Fitting a minibinder to a FabZ family dehydratase

A histidine sits beside a tyrosine in a loop of the 3-hydroxyacyl-ACP dehydratase FabZ family protein from Crossiella equi. Together with a nearby helix and a stretch of beta strand, that loop forms the site for an 81-residue minibinder. All structures and binding outcomes here come from prediction, and none has been measured.

The target sequence, possibly one domain of the protein: MRGRVRLVSATEKDGGGGTAVATMRVAEDEPVFAGHYPNFPIFPGVCLIDAADQSARAVSAERNQVLRAVEKARFLGAVLPGDDLEITLDWTRQDNTWRYSAAVRSPRGEAAKIQLRYTEEPGQ

The starting binder: MLKDIDLDKYKRIDKSSSGNMILLIEDDGNQLLVLRIKDSDGSYTYQVAYIDKDDNIIEFGDFNSELSDADKEKIKEFFEQ

Folding the sequences together gives this model.
């Protein structure tokens, strides 16, 4: 996936949680469309999860977080070449564990709901 | 759920840009999402999540300990396609 998310806003809450909004343009020339699908290009669910992971990393740049699980992924609508995506991120912290909920929206509405779990590894 | 999955029924239909996530599908439309994590010793730990044919609910836990050696080998083959 060539697409990169852009963080628009982020708000931290007490206890290490927060919310954020990120955006991503689905370029018409994304290489995945050649194989998925030649007659009906659809941005695949793994790329939406990749976008959610990028968003979580954008708000956690000062932490050494490692993705441990995709806890949930629901694919609710097709994402097409040229779409501008909005990713609304909400996360909580419990001890060394960070859970991110991502809601992905396309111009047609809700496209995916994704939940990711990370753990923080010690610094050097 | 994940302990009852027959990996022989699946084929890979997608791979992430990092190469560390793959999407598998069977004829009934059920999907598996597989994440691999490289450990410090160079070995891989796998996380597997189930997506039903209606794109509902991934049930996901730390199922690495529930994967047989045979299942891990099949997953490795999917990553190497």
């Amino acid at each position: 996936m060539r697409g990169r998310v852009r963080l628009v806003s982020a708000t931290e809450k007490d206890g290490g949680g927060g919310t954020a909004v990120a955006t991503m343009r689905v370029a018409e020339d994304e290489p995945v469309f050649a194989g998925h699908y030649p007659n009906f290009p659809i941005f695949p669910g793994v790329c939406l999860i990749d976008a959610a992971d990028q968003s979580a990393r954008a708000v956690s740049a000062e932490r050494n977080q490692v993705l441990r699980a995709v806890e949930k992924a629901r694919f609710l609508g097709a994402v097409l070449p040229g779409d501008d995506l909005e990713i609304t991120l909400d996360w909580t912290r419990q001890d060394n564990t960070w859970r991110y909920s991502a809601a992905v929206r396309s111009p047609r509405g809700e496209a995916a709901k994704i939940q990711l779990r990370y753990t923080e590894e010690p610094g050097q | 759920m994940l302990k009852d999955i027959d990996l022989d029924k699946y084929k890979r239909i997608d791979k992430s840009s990092s190469g560390n996530m793959i999407l598998l599908i069977e004829d009934d439309g059920n999907q598996l999402l597989v994440l691999r994590i490289k450990d410090s010793d160079g070995s891989y730990t796998y996380q597997v999540a189930y997506i039903d044919k209606d794109d509902n609910i991934i049930e996901f836990g730390d199922f690495n300990s529930e994967l047989s050696d045979a299942d891990k080998e099949k997953i490795k083959e999917f990553f190497e396609q």

Every mutation is in the binder, and each variant is built from and compared with the running best.

What does p.Leu35Gly do? The modelled interface deteriorates. Leu35, on the binder's third strand, rests against target Leu67, and with glycine there the binder has no reliable placement. Glycine removes the hydrophobic side chain and makes a strand more flexible, either of which could explain the loss.

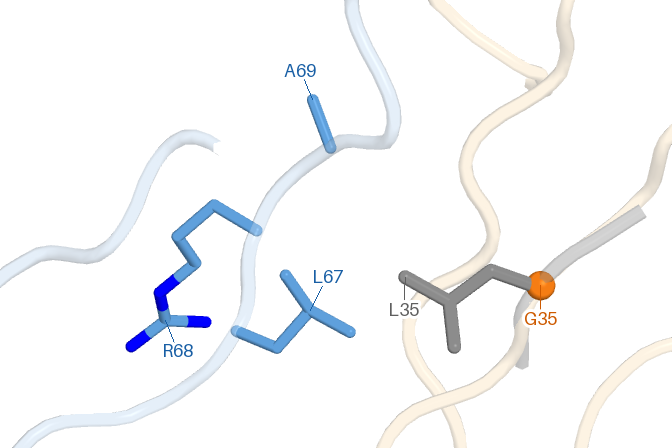
p.Leu35Gly is overlaid on the earlier pose near target Leu67, Arg68 and Ala69, with the old side chain gray, the new residue orange and the target blue. These views use one predicted model apiece and draw its polar contacts as dashes; the discussion ignores those that don't recur across predictions.

How does p.Gln31Glu fare, on the same strand? Predicted affinity is higher, and this variant becomes the running best. Gln31 has no consistent partner, whereas Glu31 hydrogen-bonds to target His36 and Tyr37. Binder Ile13 also comes to lie against that histidine. The side chain is about the same size, so the gain probably comes from the carboxylate, a good acceptor for these two potential donors.

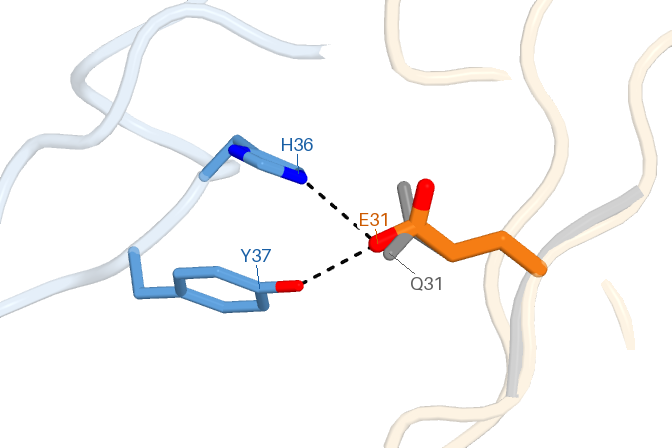
p.Gln31Glu is shown with target His36 and Tyr37.

What about p.Lys15Arg + p.Glu31Phe? The pair is far inferior by the score, and no dependable pose emerges. Lys15, on the first strand, bonds to target Met1 through its backbone, which arginine could also do. Phenylalanine cannot replace the hydrogen bonds from Glu31 to target His36 and Tyr37, making it the likelier cause.

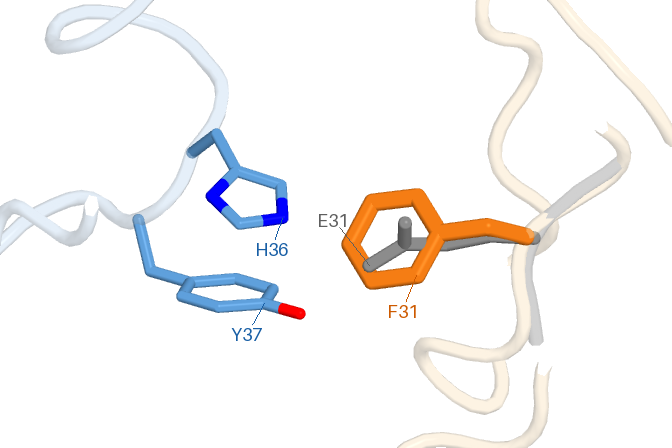
p.Glu31Phe is overlaid on the earlier pose beside target His36 and Tyr37.

How does the binder respond to p.Glu31Lys + p.Gln47Val? Predicted affinity is much lower, with the binder's placement unresolved. Lysine reverses the charge facing target His36 and Tyr37. On the fourth strand, Gln47 touches target Val70 and hydrogen-bonds to its backbone, a bond that valine's side chain cannot make. Either loss could be responsible.

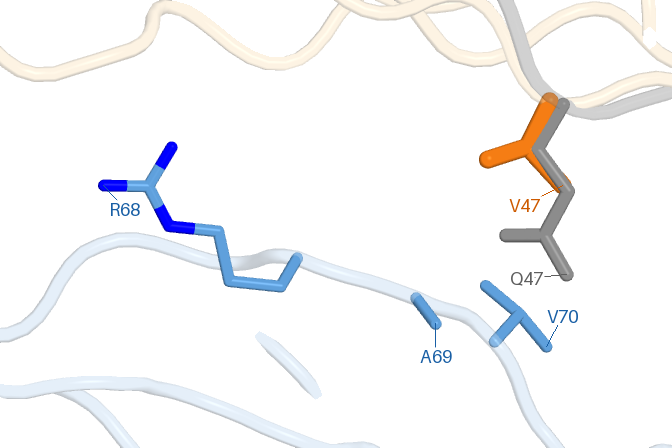
p.Gln47Val is overlaid on the earlier pose by target Arg68, Ala69 and Val70.

What comes of p.Met21Leu + p.Leu23Gly + p.Asp39Glu? The modelled interface improves greatly, and all three are carried forward. On the second strand, Met21 lies against target Ile49 and Asp50, while Leu21 meets Val46 and Ile49, a wholly hydrophobic pairing. Gly23 gives up leucine's packing against target Pro44 and Val46, and Glu39 grazes target Arg68, where aspartate had no steady contact.

Meanwhile binder Ile13 gains target Pro44, and binder Asp14 gains target Cys47. Removing bulk may let the first strand settle against the helix, though no single mutation can be credited.

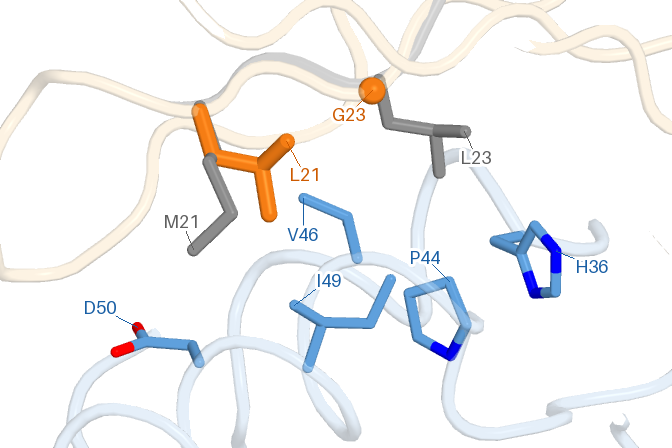
p.Met21Leu and p.Leu23Gly are shown with target His36, Pro44, Val46, Ile49 and Asp50.

Where does p.Ile13Thr + p.Ile22Arg lead? It is predicted to weaken binding. The smaller, more polar Thr13 loses isoleucine's contacts with target His36 and Pro44, and Arg22 loses a faint touch on target Val46. Binder Ile25 takes up the histidine and proline, but Leu21 leaves the target helix and Glu31 drops its bond to His36. Hydrophobic cover seems useful here.

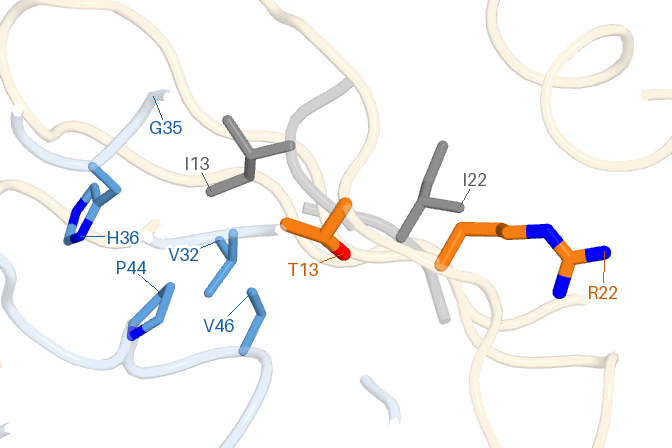
p.Ile13Thr and p.Ile22Arg appear near target Val32, His36, Pro44 and Val46.

And p.Lys15Arg alone? The score is essentially unchanged, so the running best keeps lysine. Lys15 now only brushes target Met1, while Arg15 makes a backbone hydrogen bond with it. The swap preserves the charge, and its neutrality points further toward Phe31 as the earlier problem, although the surrounding design has since changed.

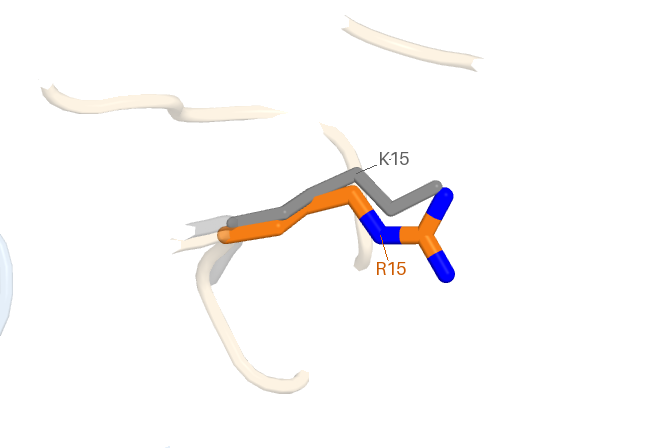
p.Lys15Arg is shown with no target residue near enough to draw.

What happens with p.Ile13Tyr + p.Ser17His + p.Ile58Lys? The modelled interface deteriorates sharply, leaving no trustworthy pose. Three contact points change at once: Ile13 against target His36 and Pro44, loop residue Ser17 bonded to target Asp50, and loop residue Ile58 against target Ala73 and Phe75. Larger rings may crowd the first two, while lysine brings charge to a nonpolar patch.

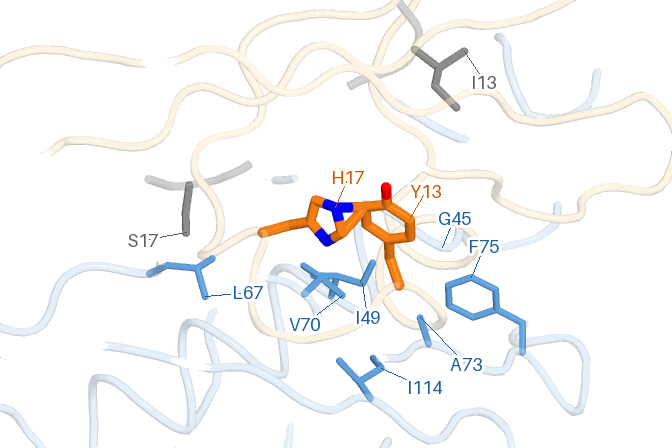
p.Ser17His and p.Ile13Tyr are overlaid on the earlier pose, with target residues including Gly45, Ile49, Val70 and Phe75.

What is the effect of p.Gln47Pro? Predicted affinity falls a long way. Gln47 lies against target Ala69 in the running best, whereas proline just skims Arg68. Farther off, binder Asn56 and Ile58 lose their backbone hydrogen bonds to target Phe75 and Ala73. Proline lacks a backbone NH and fits strands poorly, so it plausibly distorts the sheet that positions those residues.

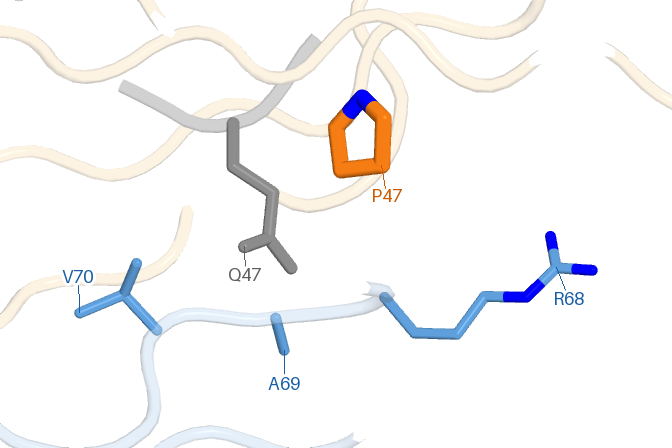
p.Gln47Pro is shown with target Arg68, Ala69 and Val70.

How does p.Asp14Met + p.Glu31Val + p.Leu35Tyr compare? It is heavily inferior by the score, and its placement is uncertain. Methionine relieves the like-charge approach of Asp14 to target Asp50, but forfeits the side chain's ability to bond to the backbone of target Met1. Valine cannot hydrogen-bond to target His36 and Tyr37, and tyrosine adds bulk where Leu35 meets target Leu67 and Ala69. Their separate costs are unknown.

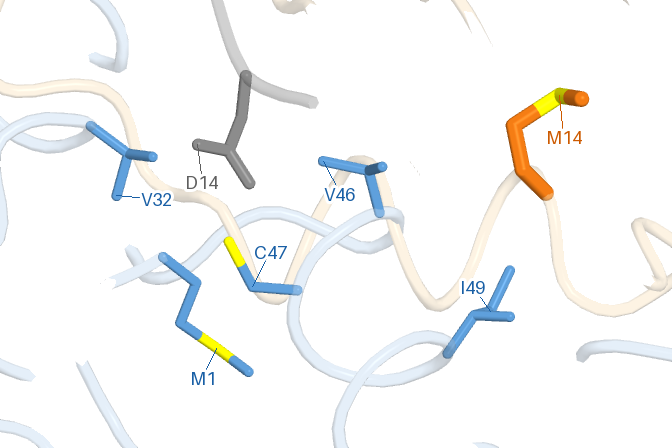
p.Asp14Met is overlaid on the earlier pose near target Met1, Val46 and Cys47.

What about p.Glu31Asp + p.Ile57Val + p.Phe60Met? These are predicted to weaken binding substantially. Asp31 keeps the charge but loses the bonds to target His36 and Tyr37, suggesting that reach matters. On the fifth strand, Phe60 covers target Ile49 and Val70, while methionine hardly meets Val70. Loop position 57 makes only glancing contact either way. New packing by binder Leu33 and Ile51 does not compensate.

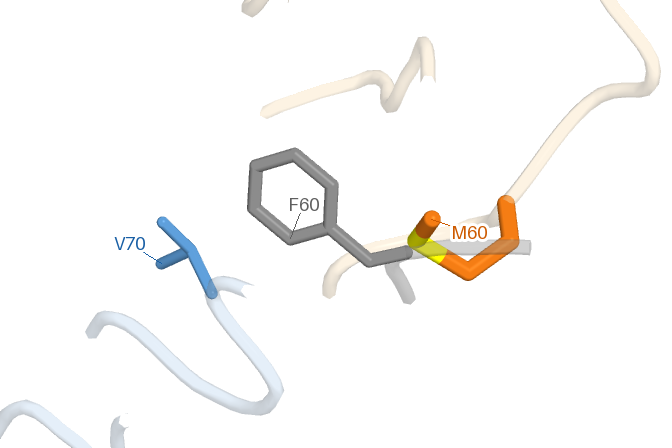
p.Phe60Met is shown beside target Val70.

What does p.Ser17Thr + p.Ile57Glu bring? Predicted affinity rises, and both mutations join the running best. Glu57 lies against target Arg74, which isoleucine only grazed. The opposite charges may help, although no salt bridge is seen. Thr17 gives up serine's bonds to target Asp50 and lightly touches Arg4, while binder Ser18 gains a hydrogen bond to target Arg57. Binder Leu21 loses its helix contacts, so the gain involves a trade.

In this model, binder Glu31 bonds to the backbone of target Gly45 and Val46. They lie at the start of a helix, where free NH groups suit a carboxylate.

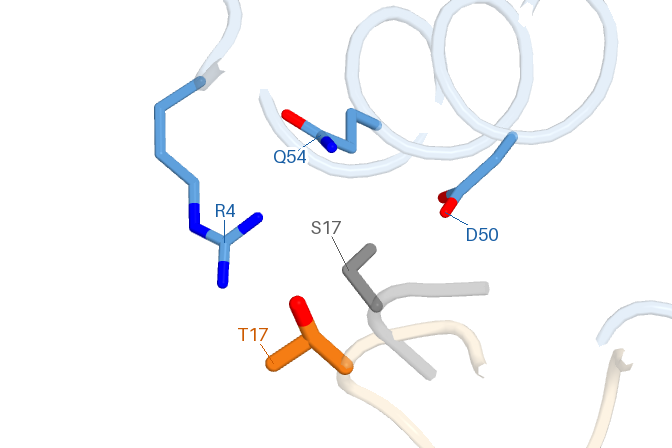
p.Ser17Thr is shown with target Arg4, Asp50 and Gln54.

How does p.Ser18Tyr + p.Glu31Val + p.Ile58Tyr turn out? The variant is inferior by the score. Tyr18 trades serine's hydrogen bond for packing against target Asp53, Gln54 and Arg57. Tyr58 keeps the backbone bond to target Ala73, and its contacts shift from Lys72 to Phe75. Val31 makes no steady contact, so losing glutamate's bonds to the helix may outweigh whatever the rings add.

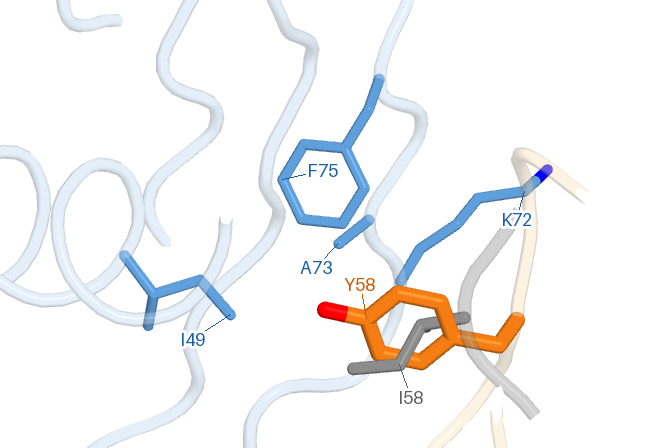
p.Ile58Tyr is shown with target Ile49, Lys72, Ala73 and Phe75.

What follows from p.Ile13Leu + p.Glu31Thr + p.Leu35Arg? Modelled affinity drops steeply, and the prediction settles on no clear pose. Leucine reshapes the side chain that meets target Val32, Pro44 and Val46. Threonine is probably too short to replace Glu31 at the helix. Arginine puts a positive charge where Leu35 lies along target Leu67, Arg68 and Ala69, possibly repelling the target's own arginine.

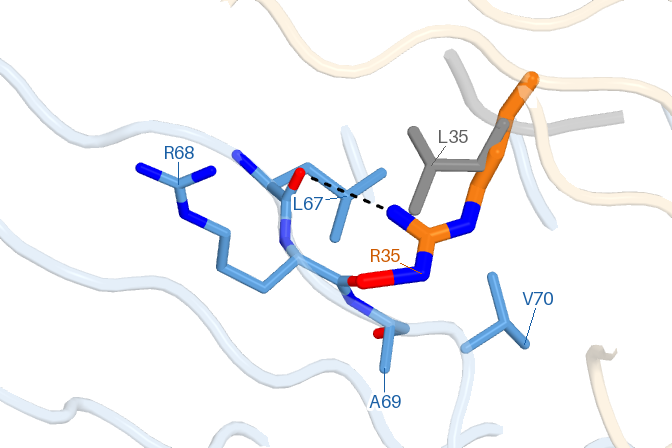
p.Leu35Arg is shown with target Leu67, Arg68, Ala69 and Val70.

And p.Lys53Arg + p.Phe60Leu? The modelled interface deteriorates markedly. Loop position 53 only brushes target Tyr37 with either side chain. Phe60 lies against target Val70 and Glu71, but Leu60 instead touches Ala73 and bonds to its backbone, and binder Ser18 loses target Arg57. The ring may help hold the binder in register along the target strand, though this pair does not isolate it.

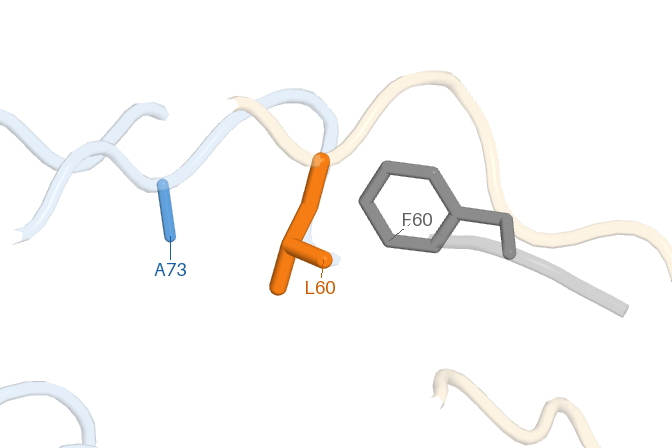
p.Phe60Leu is shown beside target Ala73.

What does p.Ile13Leu + p.Glu31Ala + p.Gln47Thr do? Predicted affinity is far lower, and the binder shifts position. Leu13 retains target Val32 and Pro44 but loses Val46. Neither Ala31 nor Thr47 finds a steady partner, whereas Glu31 bonds to the backbone of target Gly45 and Val46, and Gln47 to that of Val70. Both replacements are probably too short for those jobs.

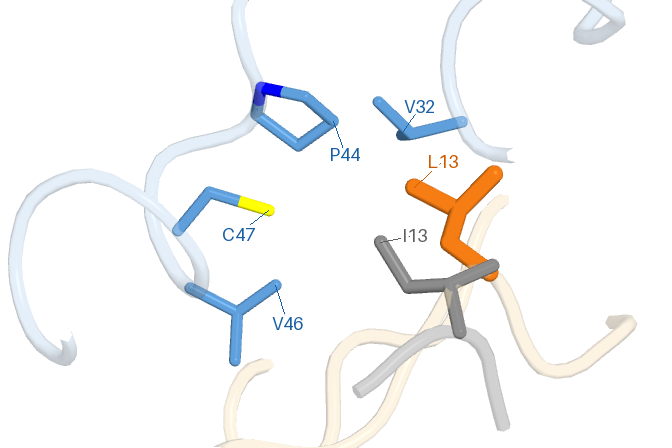
p.Ile13Leu is shown with target Val32, Pro44, Val46 and Cys47.

How does p.Asp14Asn + p.Leu35Tyr + p.Phe60Val fare? It is predicted to weaken binding. Asn14 keeps the bond to target Met1 and turns the like-charge approach to Asp50 into a hydrogen bond, and binder Glu57 gains a salt bridge with target Arg74. However, Tyr35 retains only target Leu67, Val60 scarcely reaches target Val70, and binder Gln47 loses its bond there. Poorer packing along the strand may outweigh the polar gains.

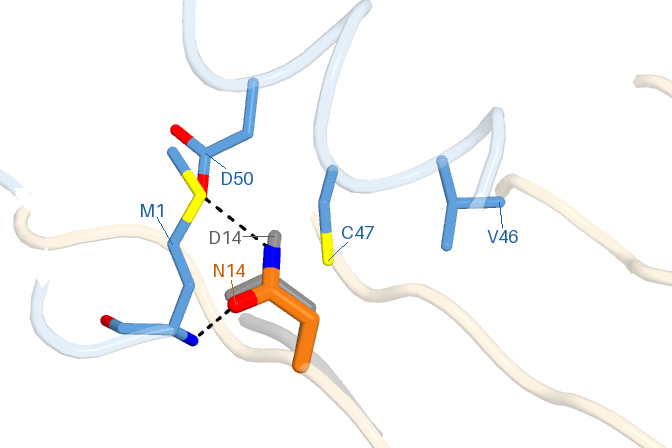
p.Asp14Asn is shown with target Met1, Val46, Cys47 and Asp50.

What about p.Asp28Asn by itself? The modelled interface deteriorates. Asp28, in a binder loop, hydrogen-bonds through its backbone to target Tyr37, while Asn28 has no lasting contact. Binder Ile13 and Ser18 also lose target Val32 and Arg57. Asparagine has the same backbone, so the contacts do not directly explain the result, though aspartate may help shape the loop.

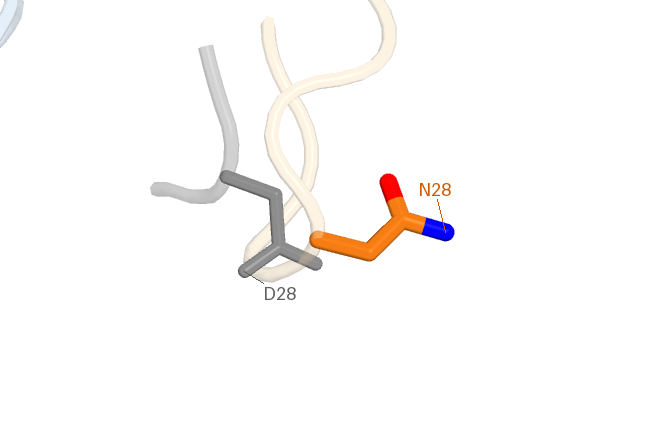
p.Asp28Asn is shown with no target residue near enough to draw.

What is the result of p.Ile51Val + p.Glu57Val? Predicted affinity is lower. Ile51, on the fourth strand, spans target Gly45 and Phe75, and the shorter valine reaches only Phe75. Val57 leaves target Arg74 for Ala73 and Phe75, and binder Ser18 again loses its bond to target Arg57. Reduced reach and the lost negative charge are both plausible causes.

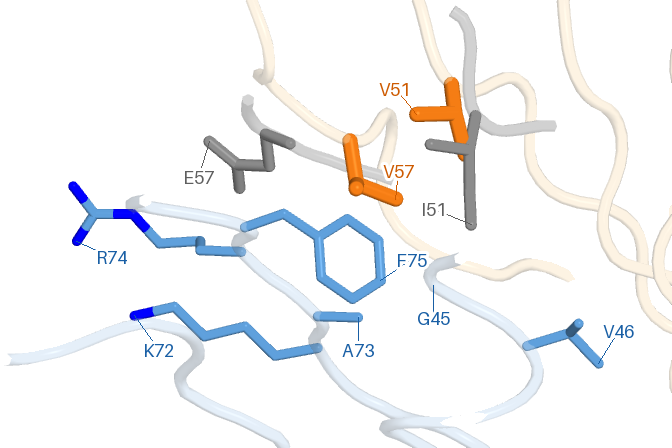
p.Glu57Val and p.Ile51Val are shown with target Gly45, Val46, Lys72, Ala73, Arg74 and Phe75.

The best design overall carries p.Ser17Thr + p.Met21Leu + p.Leu23Gly + p.Gln31Glu + p.Asp39Glu + p.Ile57Glu. It is far superior to the start by the score, and its interface is predicted with confidence.

Its sequence: MLKDIDLDKYKRIDKSTSGNLIGLIEDDGNELLVLRIKESDGSYTYQVAYIDKDDNEIEFGDFNSELSDADKEKIKEFFEQ

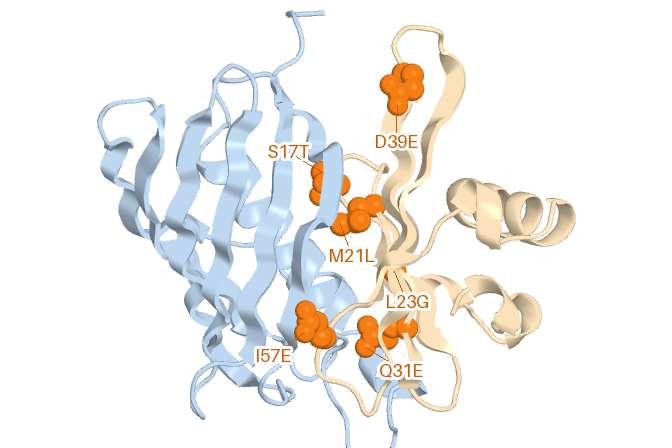
The final complex has the target in pale blue and the binder in pale orange, with side chains that differ from the start as orange spheres.

So what does this target want? The predictions favor a long acidic side chain at binder position 31, able to reach the backbone of target Gly45 and Val46 or the His36 and Tyr37 loop. Glutamate beats glutamine in a direct comparison, and every variant that replaces it does worse, always alongside other mutations. Around it, they favor hydrophobic Ile13 and Ile25 over target Pro44 and its neighbours, with Leu21 and a small Gly23 as part of a successful set.

Along the target strand, the models favor binder Leu35 at Leu67 to Ala69, Leu33 and the ring of Phe60 at Val70, Gln47 bonded to that valine's backbone, and Ile51 at Phe75. Binder Asn56 and Ile58 add backbone bonds to target Phe75 and Ala73. At the edges, the preferred arrangement has binder Asp28 by target Tyr37, Ser18 by target Arg57, and Glu57 by target Arg74.

The clearest things to avoid, each tested alone, are glycine at binder position 35, proline at 47 and asparagine at 28. Evidence from combined mutations also argues against replacing Glu31, shortening Gln47, adding bulk or charge at 35, or giving up the ring at 60.